How does a small protein hold on to a surface that is part greasy, part polar and part charged? That is the problem at this site on a DUF4442 domain-containing protein from Draconibacterium, where hydrocarbon side chains lie among hydroxyl groups, basic residues and loop backbone. The binder is a helical miniprotein of 82 residues.

Target sequence: MNTIDLPLNKHTGLKKMAKSTDYIFTMPPDEKLLNHLGTLHAGALFILAEATSGEFLLEEFKTVVNKVVPVVRKAEIKFSKPANGIVYSKADYVNSDREEALLELESRKRTNIKVKVDLYNTSRERVFSSVFCWFIIMN

Starting binder: QEYDIEKFPPELKQLLKEMAKNYPNYAKNNGDKPFLKRILEKGKLDPEDLLILYLLISFHFDKDGSGSISYDEFKAQVEANQ

Co-folded model of the target and the binder:
């Protein structure tokens, strides 16, 4: 199942960014996603960020994807500016890297990974920041 | 690296002018001018401007995503005319 084919994500108009870029997903300001102020609803921003975090992990853990169960344990979110227009996402590790996480997963059969997701507008301003705390268990 | 709008393919230059006319006030960000107005006034795009331009065009003209030109193809066409 592709992240963008999940019904809720598809409903939002979520699209994948080209792999040649540093970005993962983008979302247009479809009328159905707007709040009463005409900016993107906080829930729509969360959907974009959550989908971004999941896609980041699927790509990073591609070699073991059929051997693990990932679970989101916590999400910390900051809304910093109104999200007007197109938004696009970037993800990265907080305090680890892929090799460190894979080694811990192999030795301890579990690992904790924090994924930072930032959302940007067409003025390149960060409108949303987040940290998704994933718990990953080897089957 | 910057891309000169005057060196864009003629069809793309015309498209940008029409989009800027039809979308004169695409949602503002803390008082900023709409993206299309900013790049047309500046006359040049850096690499991230080009990406944002692609996103705007892609969402406006290919809402179902079928058969659209990829970002890498779009970028290559712009670069060939520079």
């Amino acid at each position: 199942m592709n992240t963008i084919d999940l019904p809720l994500n598809k409903h939002t108009g979520l699209k994948k960014m080209a792999k040649s870029t540093d970005y993962i997903f983008t979302m247009p300001p479809d009328e159905k996603l707007l709040n009463h102020l005409g900016t993107l609803h906080a829930g729509a921003l969360f959907i974009l960020a959550e989908a971004t975090s999941g896609e980041f992990l699927l790509e990073e853990f591609k070699t073991v994807v059929n051997k693990v169960v990932p679970v989101v344990r916590k999400a910390e979110i900051k809304f910093s500016k109104p999200a007007n227009g197109i938004v696009y996402s970037k993800a990265d590790y907080v305090n680890s890297d892929r090799e460190e996480a894979l080694l811990e997963l192999e030795s301890r059969k579990r690992t904790n990974i924090k994924v930072k997701v930032d959302l940007y507008n067409t003025s390149r301003e960060r409108v949303f920041s987040s940290v998704f705390c994933w718990f990953i268990i080897m089957n | 690296q910057e891309y000169d709008i005057e060196k864009f393919p003629p069809e793309l230059k015309q498209l940008l002018k029409e989009m800027a006319k039809n979308y004169p006030n695409y949602a503002k960000n803390n008082g900023d001018k709409p993206f299309l107005k900013r790049i047309l006034e500046k006359g040049k795009l850096d690499p991230e401007d080009l990406l944002i331009l692609y996103l705007l065009i892609s969402f406006h003209f290919d809402k179902d995503g079928s058969g659209s030109i990829s970002y890498d193809e779009f970028k290559a066409q712009v670069e060939a005319n520079q």

All structures and binding outcomes here are computed predictions, not measurements. Each step makes one mutation in the binder and compares it with the current lead, the best design so far.

The binder's Asp49, on helix 3, forms a salt bridge with the target's Arg124. How does the Asp49Trp variant compare with the starting design?

It is predicted to bind far more weakly. The model cannot place it on the target with confidence, so its contacts are unknown. Losing the charge and adding a bulky ring could both contribute.

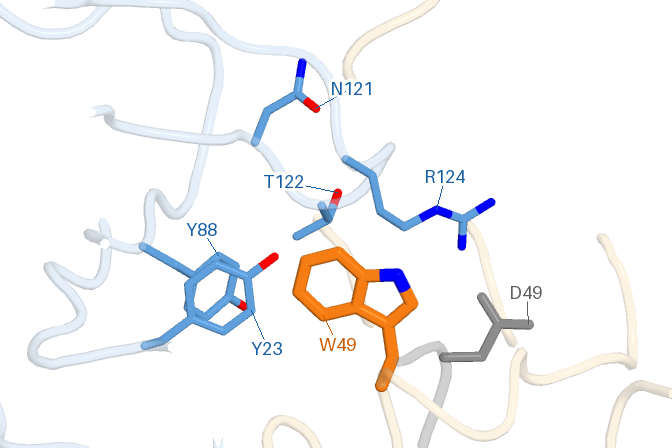
Asp49Trp near the target's Tyr88, Thr122 and Arg124, with the old side chain gray, the new one orange and target residues blue. Each close-up shows one of several predicted models, with close polar atoms joined by dashes; some don't hold up in repeat predictions, and the text doesn't count them.

Ile52, also on helix 3, rests against the target's Tyr88 and Thr122. Suppose Ile52His were present: would the binder be poorer or better?

Much poorer, by prediction, and again no reliable bound arrangement emerges. A flat, polar imidazole is probably a bad substitute for branched hydrocarbon here.

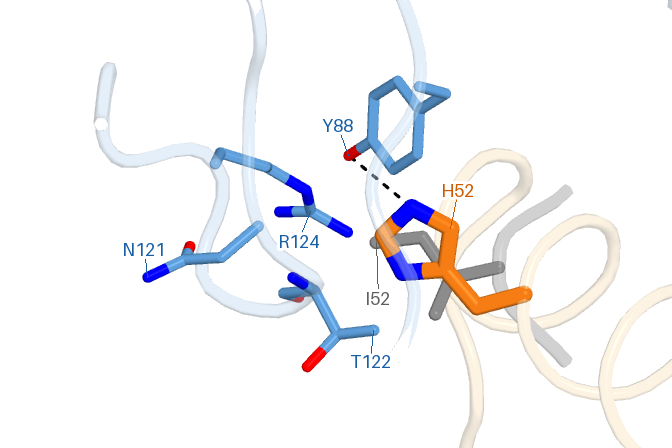
Ile52His beside the target's Tyr88 and Thr122.

Farther along that helix, Phe59 touches the target's Lys15, Thr26, Met27, Pro28 and Ile86. What does Phe59Leu do to binding?

It leaves predicted binding about the same, so the current lead stays. Leucine keeps only the contact with Ile86, which suggests that the ring's wider reach is dispensable.

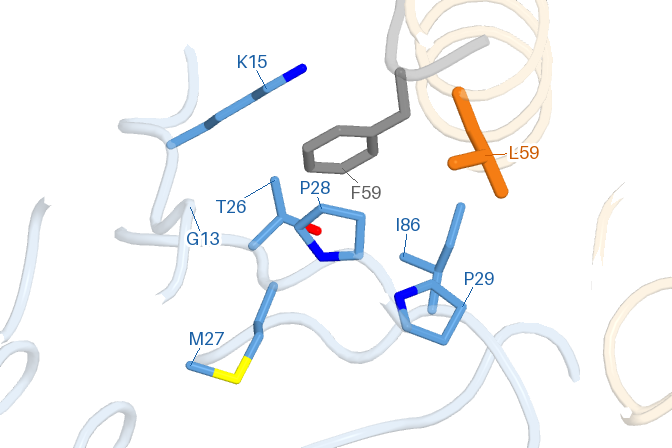
Phe59Leu with the target's Lys15, Thr26, Pro28 and Ile86.

Asp46, in the loop before helix 3, makes its own salt bridge to the target's Arg124. Should I expect Asp46Phe to boost binding?

No, expect a steep decline. Phenylalanine finds no lasting partner, and the binder's Glu48 and Leu51 lose interactions with the target's Tyr23. The charge pair may help seat the start of the helix.

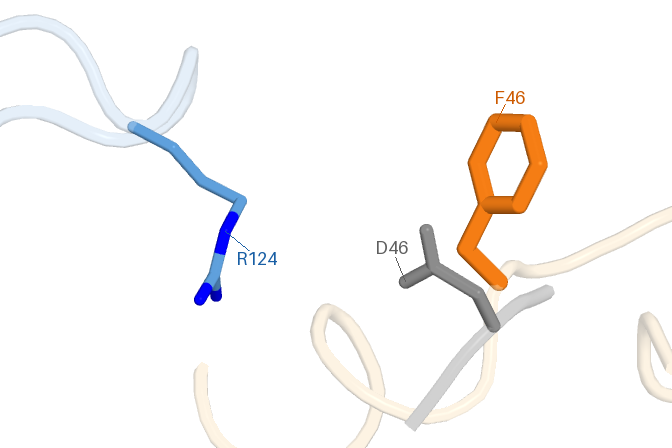
Asp46Phe and the target's Arg124.

Leu51, on helix 3, lies against the target's Met17, Thr21 and Tyr23. What verdict does Leu51His earn?

Strongly unfavourable; modelled binding goes well down. Histidine still reaches Met17 and Thr21 but misses Tyr23. Its polar nitrogens probably sit badly on this largely nonpolar patch.

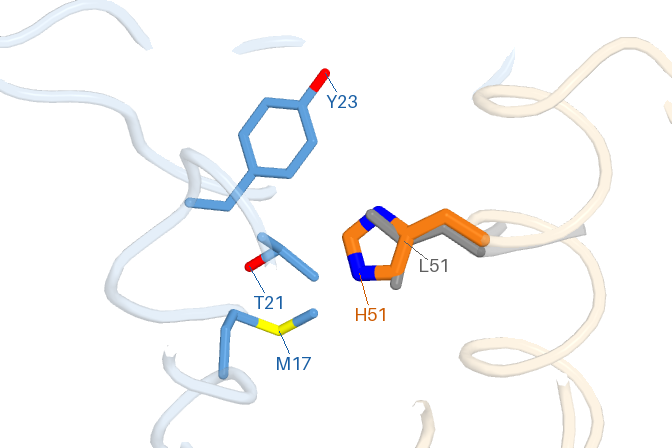
Leu51His against the target's Met17, Thr21 and Tyr23.

The next step returns to Asp46 and its salt bridge with the target's Arg124. Is Asp46Ala predicted to be the better binder?

No, it is predicted worse, though less severely than with phenylalanine. Alanine makes no stable contact, and the binder shifts, bringing its Tyr26 and Ala27 onto the target's Leu34 and Gly38. Since a small replacement also suffers, the missing charge seems to matter.

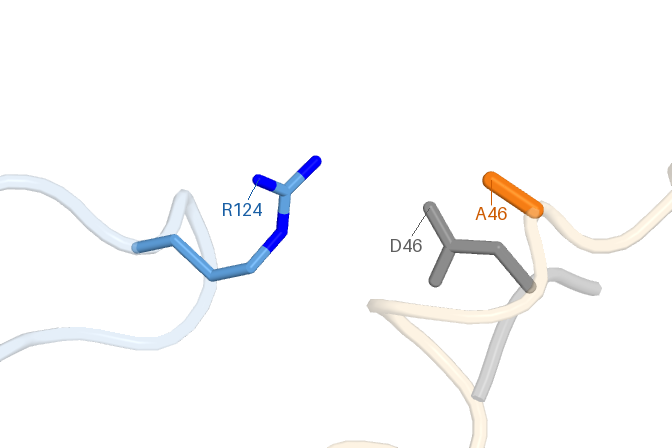
Asp46Ala and the target's Arg124.

Leu55, on helix 3, nestles among the target's Met17, Thr26, Ile86 and Tyr88. How does the Leu55Phe variant bind?

Far more weakly than the current lead, the model predicts. The ring keeps Met17 and Thr26 and picks up Lys15, but leaves Ile86 and Tyr88. On helix 4, the binder's Tyr71 and Asp72 lose the target's Thr21 and Ser20. Phenylalanine appears too large, disturbing the fit well beyond its own position.

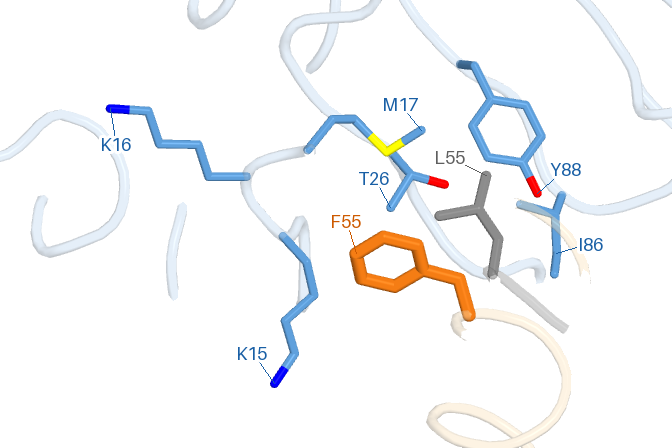
Leu55Phe among the target's Lys15, Met17, Thr26, Ile86 and Tyr88.

Suppose Asp46, the loop partner of the target's Arg124, underwent the mutation Asp46Glu. Would the binder be poorer or better?

It is expected to be about as good as before, and the current lead stands. Glutamate preserves the salt bridge, so the position seems to tolerate extra length when the negative charge remains.

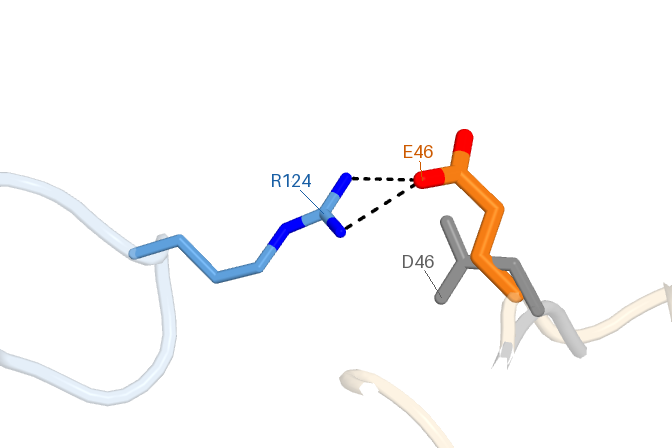
Asp46Glu and the target's Arg124.

What does Asp46Tyr, replacing the same salt-bridging aspartate, do to binding?

It sharply impairs predicted binding. Tyrosine makes no persistent contact with the target. The binder's Glu48 now pairs with the target's Arg124 but gives up its hydrogen bond to Tyr23. A hydroxyl on a large ring apparently cannot stand in for a carboxylate.

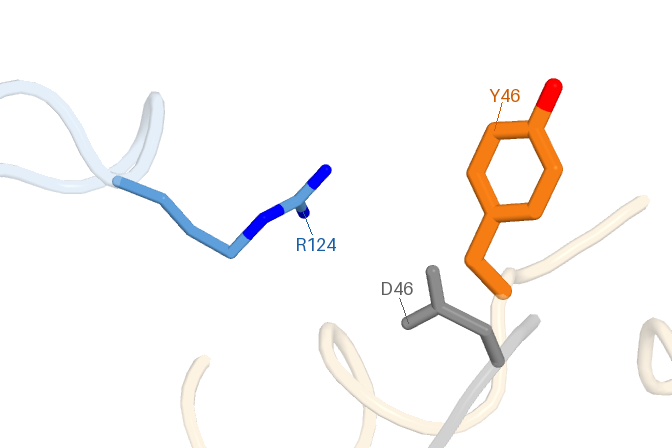
Asp46Tyr and the target's Arg124.

Should I expect a boost from Leu55Thr, which changes the leucine touching the target's Met17, Thr26, Ile86 and Tyr88?

No, expect a decline, though a milder one than with phenylalanine. Threonine keeps the other partners but loses Met17. Being shorter and more polar, it probably fills the space less well.

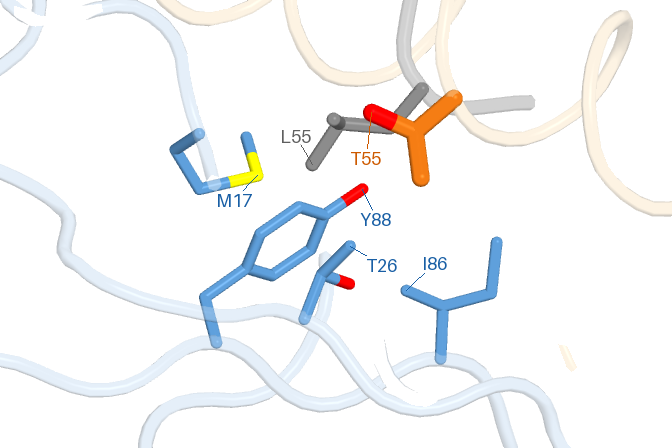
Leu55Thr among the target's Met17, Thr26, Ile86 and Tyr88.

Phe59 spans the target's Lys15, Thr26, Met27, Pro28 and Ile86. What is the verdict on Phe59Tyr?

Favourable; predicted binding goes up, and this variant becomes the current lead. Tyrosine keeps Pro28 and Ile86, adds Pro29 and lets go of the rest. Aromatic rings often stack well on proline, which may help, although no hydrogen bond from the new hydroxyl appears to explain the gain. The binder's Asp32 gains a hydrogen bond to the target's Thr122, but so it does in several variants that bring no improvement.

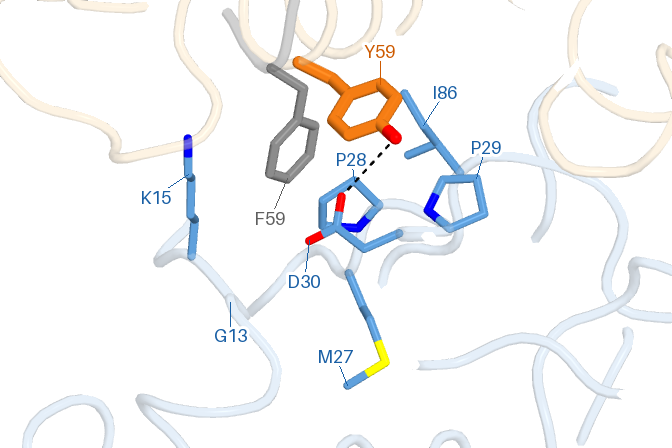
Phe59Tyr with the target's Pro28, Pro29 and Ile86.

The binder's Tyr26, in a loop, touches the target's Pro29 in the starting design but has no consistent contact in the current lead. Is Tyr26Met predicted to be the better binder?

No, it is predicted worse. Methionine finds no regular partner either, yet the binder moves, and its Asp32 loses contacts with the target's Gly85, Ile86 and Thr122. The tyrosine may help shape the loop leading to Asp32.

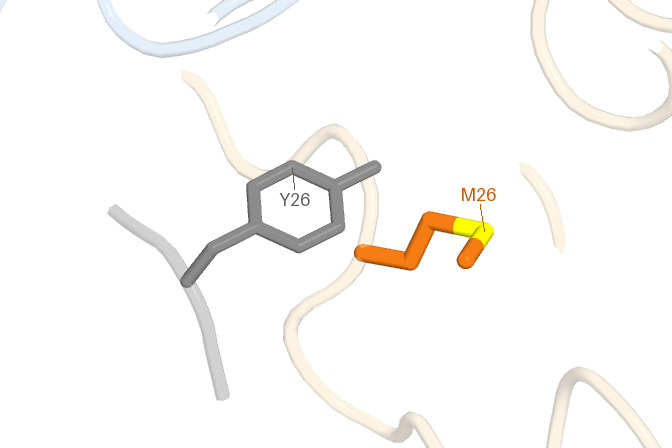
Tyr26Met, with the old binder laid onto the new pose and no target residue close enough to draw.

Phe35, on helix 2, only grazes the target's Thr122. How does the Phe35Ser variant compare with the current lead?

It is predicted to bind much more weakly, with no dependable placement on the target. So light a contact hardly explains this; the ring may instead support the binder's own fold.

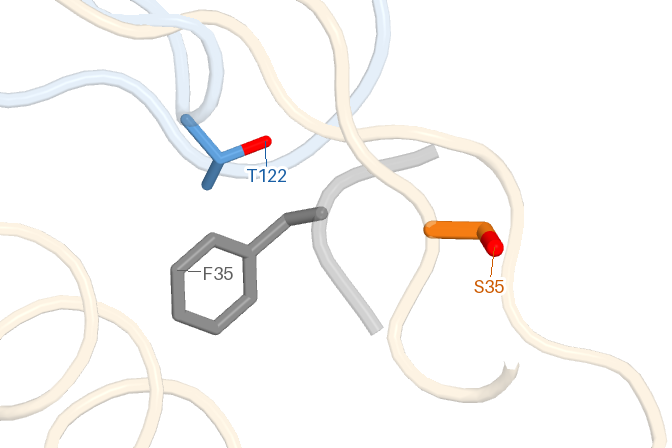
Phe35Ser near the target's Thr122, with the variant laid onto the earlier design's pose.

Suppose Ile52Gln replaced the isoleucine that sits on the target's Tyr88 and Thr122. Would the binder be poorer or better?

Far poorer, according to the model, which cannot settle on a convincing complex. A flexible amide fares as badly as histidine, suggesting that this spot needs nonpolar packing.

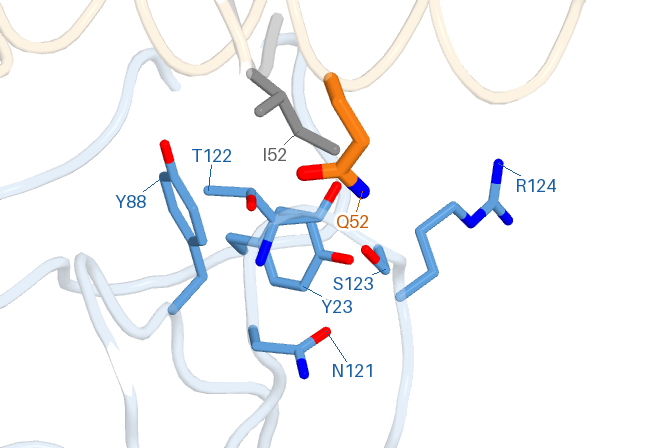
Ile52Gln beside the target's Tyr88 and Thr122.

What does Leu55Glu do at the position surrounded by the target's Met17, Thr26, Ile86 and Tyr88?

It greatly impairs computed binding. Glutamate retains only Met17. Burying a carboxylate among these uncharged neighbours would mean shedding water with little in return.

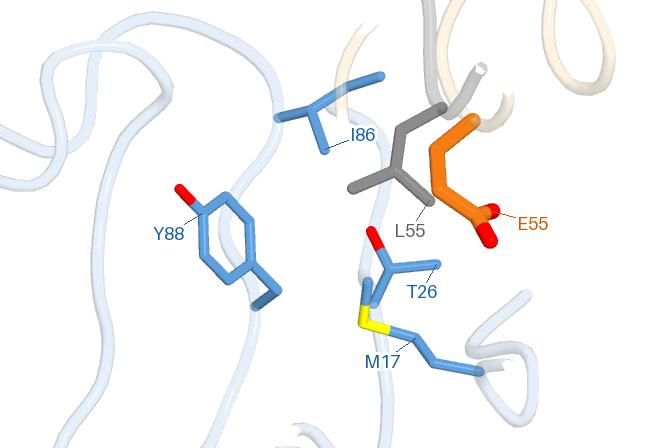
Leu55Glu among the target's Met17, Thr26, Ile86 and Tyr88.

Asp32, on helix 2, touches the target's Gly85 and Thr122 and hydrogen-bonds to Thr122 and the backbone of Ile86. Should I expect Asp32Glu to boost binding?

No, expect little change; the current lead is kept. Glutamate loses Thr122 but holds Gly85 and the backbone bond, which may be the more useful interactions.

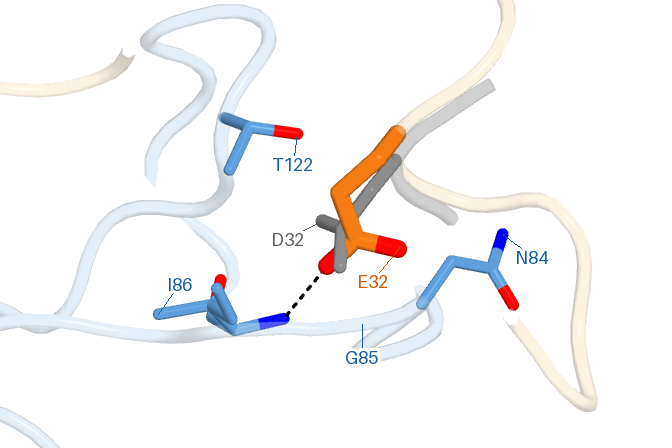
Asp32Glu with the target's Gly85, Ile86 and Thr122.

Glu48, on helix 3, hydrogen-bonds to the target's Tyr23 and Tyr88 and leans on Tyr23 and Arg124. What verdict would you give Glu48Tyr?

Very unfavourable; predicted binding falls a long way. The ring still lies against Tyr23 and Arg124, but both hydrogen bonds vanish. Contact alone seems not to replace a carboxylate that accepts bonds from tyrosine hydroxyls beside a positive charge.

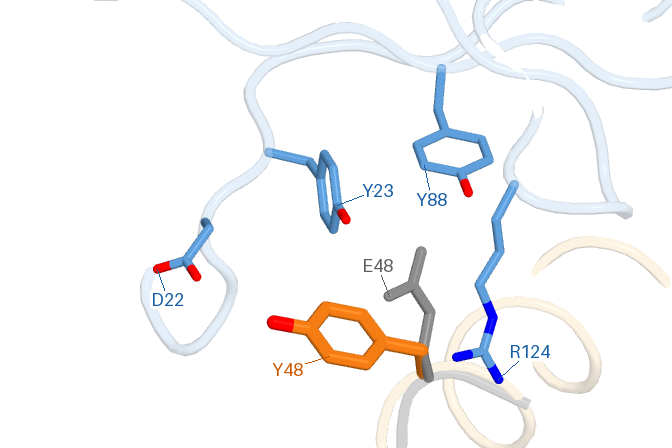
Glu48Tyr with the target's Tyr23, Tyr88 and Arg124.

In the current lead, Leu51 still meets the target's Met17, Thr21 and Tyr23. Is Leu51Ile predicted to be the better binder?

Yes, it is predicted better, and it takes over as the current lead, carrying Tyr59 with it. Isoleucine gives up Met17 but, unlike histidine, stays nonpolar and keeps Tyr23 along with Thr21. Elsewhere, the binder's Gly31 gains a backbone hydrogen bond with the target's Asn84, and Asp32 settles against the target's Ile86. The different branching may seat the helix better, though the contacts do not establish the cause.

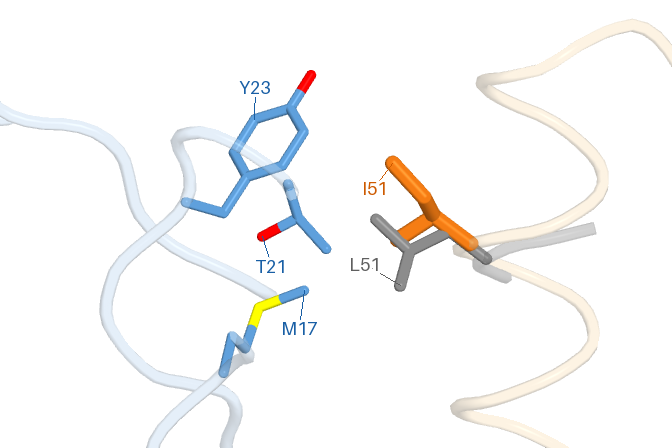
Leu51Ile against the target's Met17, Thr21 and Tyr23.

Gln14, on helix 1, has no sustained contact with the target. How does the Gln14Lys variant bind?

About as well as the current lead, by prediction, so the mutation is not adopted. Lysine also stays clear of the target, which probably explains why its charge matters so little.

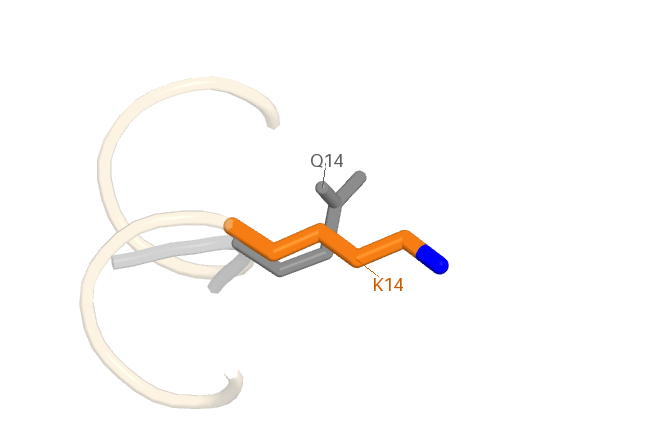
Gln14Lys, with no target residue close enough to draw.

The best design overall carries Phe59Tyr and Leu51Ile. It is predicted to bind better than the start, with a confidently modelled interface.

Final binder: QEYDIEKFPPELKQLLKEMAKNYPNYAKNNGDKPFLKRILEKGKLDPEDLIILYLLISYHFDKDGSGSISYDEFKAQVEANQ

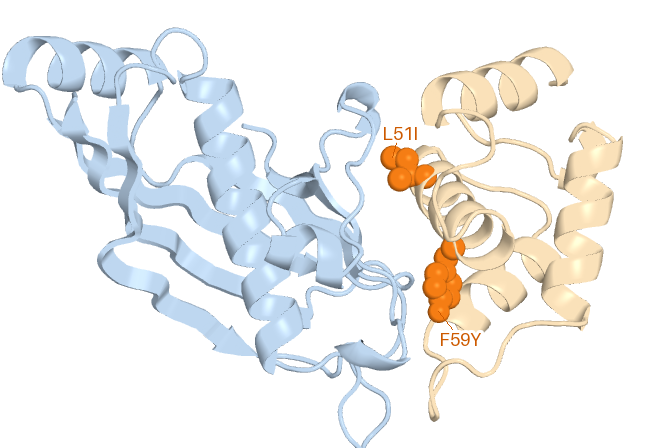
The final complex, with the target pale blue, the binder pale orange and the mutated side chains Ile51 and Tyr59 as orange spheres.

So what does this target want from a binder? The predictions favour a helix 3 with medium-sized aliphatic side chains along one face: Ile51 on the target's Thr21 and Tyr23, Ile52 on Tyr88 and Thr122, and Leu55 among Met17, Thr26, Ile86 and Tyr88. Polar replacements fare badly throughout this stretch, as does a larger ring at 55. At 59, tyrosine is preferred, lying against the target's Pro28, Pro29 and Ile86.

Beside that nonpolar face, the predictions favour acids: aspartate or glutamate at 46 and aspartate at 49 for the target's Arg124, and Glu48 to hydrogen-bond with the target's Tyr23. Aromatic substitutions in this cluster are best avoided. Either acid serves at 32, facing the backbone of the target's Ile86. Finally, the predictions favour keeping the binder's Tyr26 and Phe35, which seem to matter more than their sparse contacts suggest.